Researcher: A phenylalanine sits in the loop at the target's N terminus, just ahead of a largely hydrophobic helix. The target is an ENTH-domain-containing protein from Neocallimastigaceae: MDSFKNMTYWDAVGILNKVKNVVMNYSEWEIKVRDATNNEPWGASSTLMKEIARGTYQIDSFNDIMNTIYTRLTECTDDKWRQCYKALQLLEYLIKNGSEKVVKSCHENIYVIRALQKFIYVDPNGKDQGINGIISNKIYKKFNKSFQKKKKKNSILIF

The starting design is a 63-residue minibinder: MSDERKEEAKRFIREMLELIQKGKGGGNTSRLIEILREALKMFSDEEIRETLREVFEEAERRR

Modeller: That residue is the target's Phe4, and the binder's three helices lie against its loop and the helix beyond. Every structure and outcome here is predicted, with no binding measurements behind it.

Researcher: Take p.Leu40Phe + p.Arg49Leu. Leu40 grazes the target's Val23 and Met24; Arg49 hydrogen-bonds to its Asn17, near the like-charged Lys20.

Modeller: Predicted affinity is lower, and the binding mode is uncertain. Losing the hydrogen bond or adding bulk may outweigh relieving the repulsion.

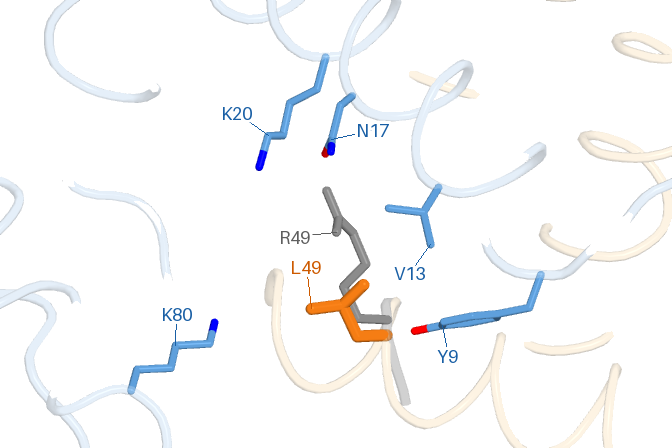
Overlay of p.Arg49Leu on the starting pose near Asn17 and Lys20, with the old side chain gray, the new orange and target residues blue. Only one of the repeated predictions is pictured each time, with dashes for its possible hydrogen bonds; a bond that most other predictions lack is treated as absent in the text.

Researcher: And p.Arg37Ile + p.Leu52Ile? Arg37 touches the target's Val23; Leu52 nestles among its Tyr9, Ala12, Val13 and Leu16.

Modeller: The calculation disfavors this mutant and cannot place it reliably. Isoleucine branches near the backbone, which may suit position 52 poorly.

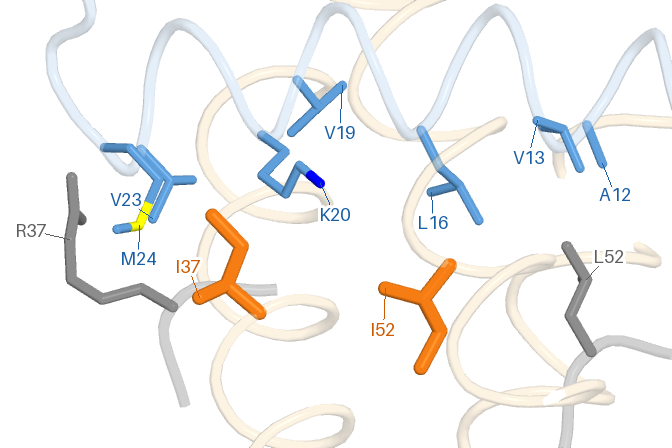
Overlay of p.Arg37Ile + p.Leu52Ile on the starting pose near target Val13, Leu16 and Val23.

Researcher: In p.Leu17Phe + p.Leu36Gln, the leucines contact the target's Phe4 and its Val19, Lys20 and Val23, respectively.

Modeller: Predicted affinity is lower, with no dependable pose. A polar amide between valines is a plausible cost.

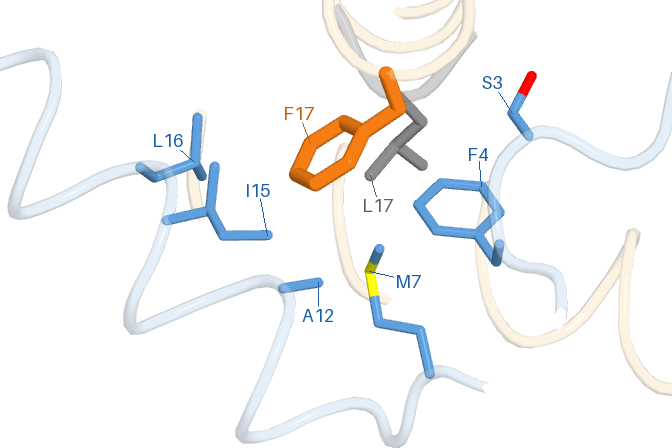
Close-up of p.Leu17Phe with target Phe4 and Met7.

Researcher: What about p.Thr29Ile + p.Thr51Ser? Neither threonine consistently touches the target.

Modeller: Predicted affinity is about unchanged, so we keep the start. Both positions stay off the interface, though binder Arg63 loses its hydrogen bond to the target's Lys5 backbone.

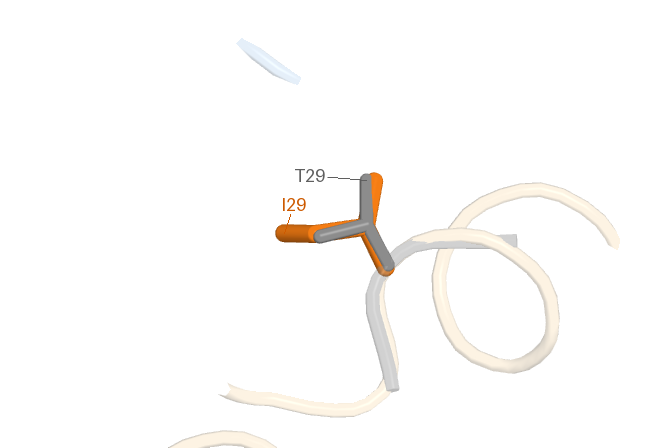
Close-up of p.Thr29Ile, with no target residue near enough to draw.

Researcher: Consider p.Leu17Trp + p.Leu32Arg + p.Val55Ala. Leu17 and Val55 meet the target's Phe4, and Leu32 its Val19.

Modeller: They are disfavored by the calculation, and the placement is doubtful. Crowding at 17, a charge against valine or a gap at 55 could be responsible.

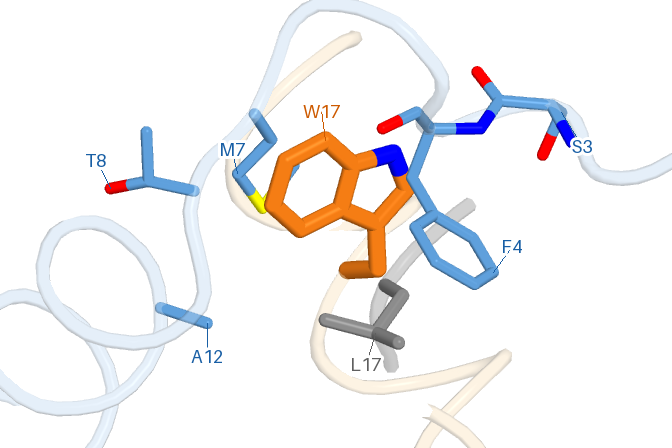
Overlay of p.Leu17Trp on the starting pose near target Ser3 and Phe4.

Researcher: How about p.Leu52Val + p.Val55Met, at the target's Ala12 and Leu16 patch and its Phe4, respectively?

Modeller: Predicted affinity is lower and the pose unresolved. As with isoleucine, early branching may leave the patch poorly filled.

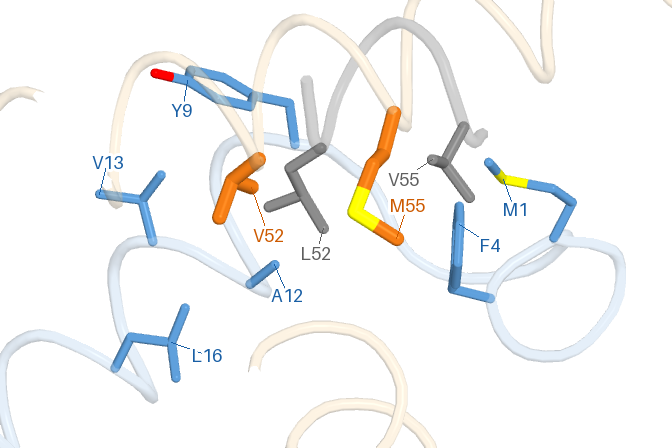
Close-up of p.Leu52Val + p.Val55Met with target Phe4, Ala12 and Leu16.

Researcher: Take p.Ile33Glu + p.Leu36Met. Both residues touch the target's Val19 and Val23; Ile33 also meets Val22, and Leu36 meets Lys20.

Modeller: Predicted affinity is higher, making this the working design. Met36 keeps leucine's partners and reaches the target's Leu16, Glu33 retains only Val23, and binder Leu40 settles against Met24. Methionine's flexible reach may help, though neither swap is isolated.

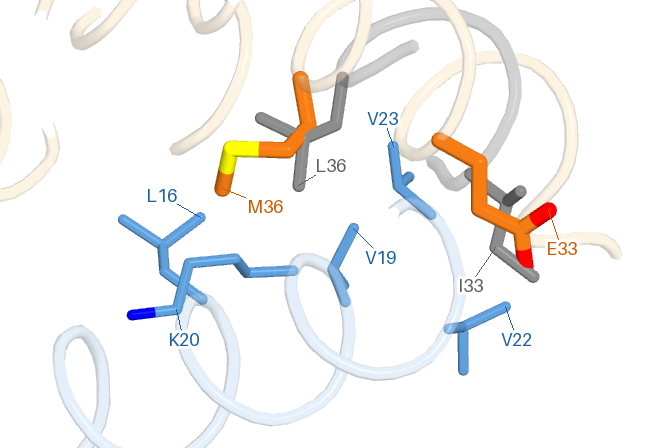
Close-up of p.Ile33Glu + p.Leu36Met with target Leu16, Val19 and Val23.

Researcher: And p.Met36Ala + p.Asp45Glu? Met36 has those contacts, while Asp45 forms salt bridges with the target's Lys20 and Arg34.

Modeller: This mutant is disfavored by the calculation, with no trustworthy pose. Alanine probably leaves a hollow, and the longer acid may sit less well.

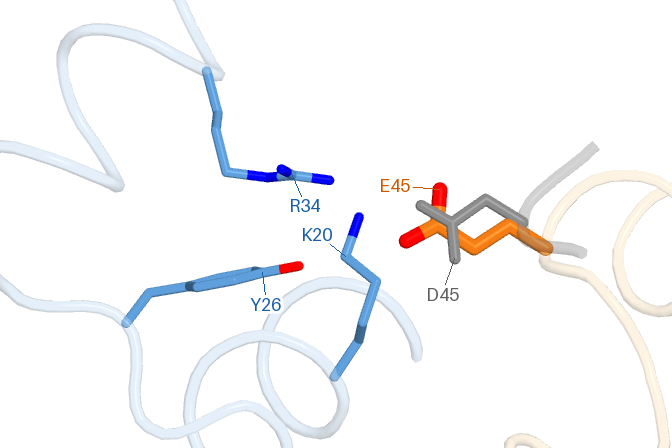
Close-up of p.Asp45Glu with target Lys20 and Arg34.

Researcher: What of p.Asp45Tyr + p.Arg53Leu? Asp45 holds those bridges; Arg53 lies against the target's Tyr9 and hydrogen-bonds to it.

Modeller: Predicted affinity holds level, so the working design stays. Tyr45 hydrogen-bonds to the target's Asn17 and leans on Lys20, while Leu53 still touches Tyr9. The new contacts may offset the lost ones.

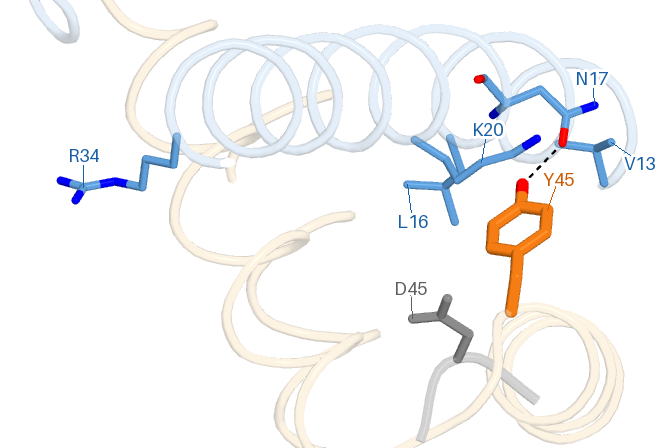
Close-up of p.Asp45Tyr with target Asn17 and Lys20.

Researcher: Consider p.Leu17Phe + p.Arg49Asp + p.Phe56Ile. Leu17 touches the target's Phe4, Arg49 now its Val13, and Phe56 its Phe4, Met7, Thr8, Tyr9 and Ala12.

Modeller: Predicted affinity is much the same, and nothing carries forward. The binder shifts: Phe17 meets the target's Ala12 and Leu16, Ile56 its Trp10 and Val13, and Asp49 pairs with Lys20. That bridge may compensate for lost packing around Tyr9.

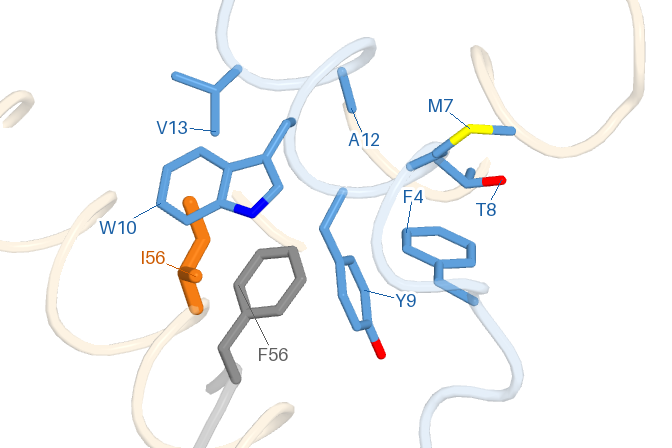
Close-up of p.Phe56Ile with target Tyr9, Trp10 and Val13.

Researcher: How does p.Glu33Ile + p.Arg37Met + p.Arg49Leu fare? Glu33 and Arg37 touch the target's Val23, and Arg49 its Val13.

Modeller: The calculation disfavors it and leaves its placement uncertain. Extra hydrophobicity seems insufficient here, but the contacts offer no explanation.

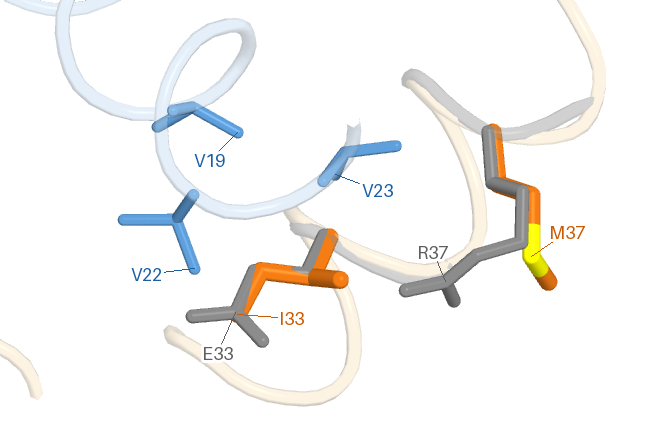
Overlay of p.Glu33Ile + p.Arg37Met on the working pose near target Val22 and Val23.

Researcher: Take p.Met16Phe + p.Phe56Arg + p.Ala59Lys. Met16 touches the target's Leu16, Phe56 its Phe4 and neighbors, and Ala59 its Asp2 and Phe4.

Modeller: Predicted affinity is far lower, without a credible pose. Long, charged side chains probably suit the surface around Phe4 badly.

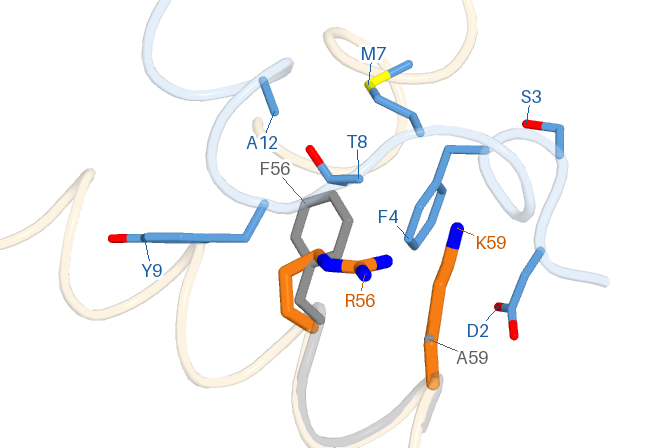
Overlay of p.Phe56Arg + p.Ala59Lys on the working pose near target Asp2, Phe4 and Tyr9.

Researcher: And p.Leu40Ala + p.Asp45Glu + p.Phe56Met? These residues contact the target's Met24, its Lys20 and Arg34, and the Phe4 region, respectively.

Modeller: The calculation strongly disfavors this mutant, whose binding mode is unclear. Losing the ring and trimming Leu40 may both cost packing, and Glu45 is again a suspect.

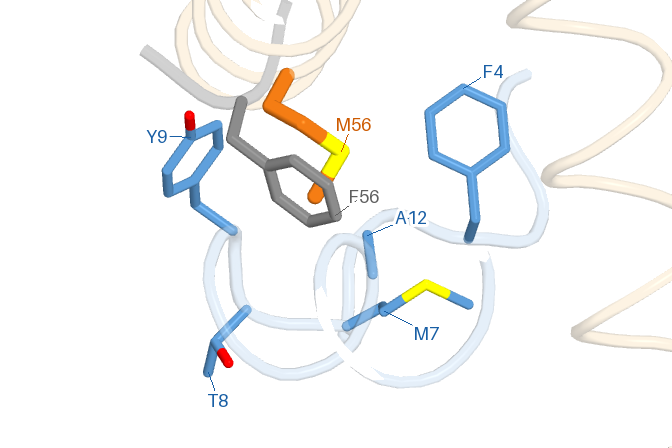
Close-up of p.Phe56Met with target Phe4, Tyr9 and Ala12.

Researcher: What about p.Phe56Leu + p.Ala59Ile, both bordering the target's Phe4?

Modeller: Predicted affinity is lower, with no settled pose. Leucine may cover less than the ring, while isoleucine may crowd the loop.

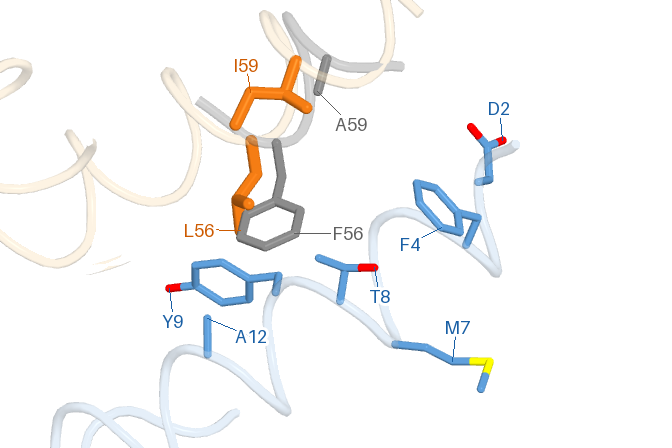
Close-up of p.Phe56Leu + p.Ala59Ile with target Asp2, Phe4 and Tyr9.

Researcher: Consider p.Leu17Gly + p.Arg49Asp, where Leu17 rests on the target's Phe4 and Arg49 on its Val13.

Modeller: Predicted affinity is far higher, and this becomes the working design. Asp49 forms salt bridges with the target's Lys20 and Lys80. Gly17 only brushes Ser3 and Phe4, perhaps making room, since binder Ile13 and Arg14 now reach that loop. Charge matching probably helps, but the earlier Asp49 mutant stayed level, so context matters.

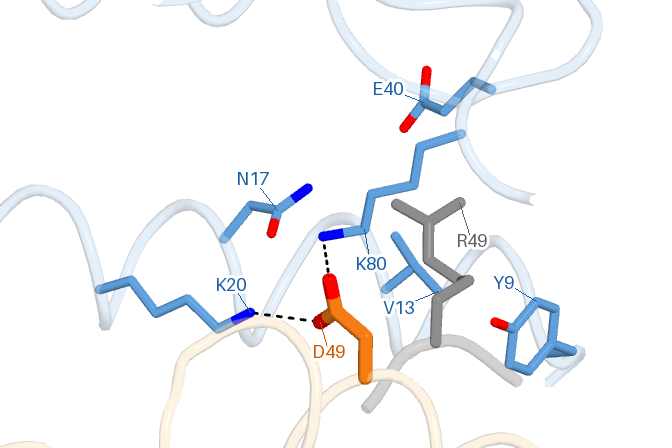
Close-up of p.Arg49Asp with target Lys20 and Lys80.

Researcher: And p.Leu32Met + p.Leu52Phe + p.Phe56Tyr? Leu32 touches the target's Val19. Leu52 and Phe56 share its Phe4, Tyr9 and Ala12, with Leu52 also on Val13 and Leu16, and Phe56 on Thr8.

Modeller: The calculation favors this mutant, so all three swaps carry forward. Met32 keeps Val19, and Phe52 keeps its partners except Tyr9. Tyr56 preserves the ring's packing and hydrogen-bonds to the target backbone at Met7 and Tyr9, a plausible gain, though not isolated. Binder Glu18 and Gln21 engage the loop as Ile13 and Arg14 release it.

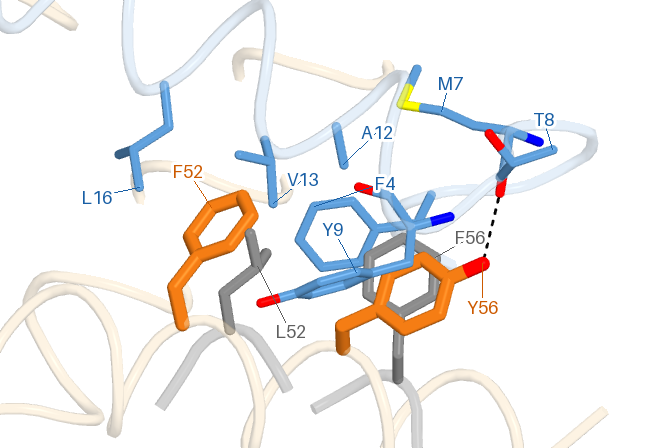
Close-up of p.Leu52Phe + p.Phe56Tyr with target Phe4, Met7, Tyr9 and Leu16.

Researcher: Which design comes out best overall?

Modeller: That last mutant, with a confidently modelled interface and far higher predicted affinity than the start: MSDERKEEAKRFIREMGELIQKGKGGGNTSRMEEIMREALKMFSDEEIDETFREVYEEAERRR

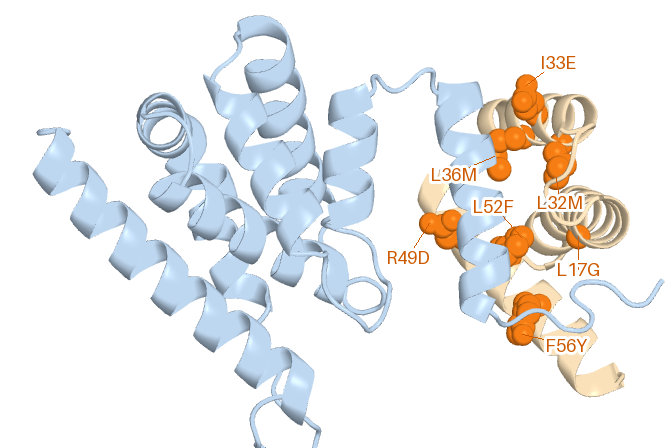
The final complex, with the target pale blue, the binder pale orange and side chains differing from the start as orange spheres.

Researcher: What does this target want from a binder?

Modeller: The predictions favor hydrophobic cover from the target's Phe4 to Val23, supplied by binder Ile20, Met32, Met36, Phe52 and Tyr56, with Tyr56 also bonding to backbone. They favor aspartate at 49, facing the target's Lys20 and Lys80, alongside Asp45, although a Tyr45 mutant holds level. The best design also has glycine at 17 and polar Gln21, Lys24 and Arg63 bonding to the target's loop backbone.

They disfavor mutants with glutamine or alanine at 36, glutamate at 45, leucine at 49, valine or isoleucine at 52, or bulk at 59, and no mutant lacking a ring at 56 improves. Since the swaps all come in combinations, each preference is an inference.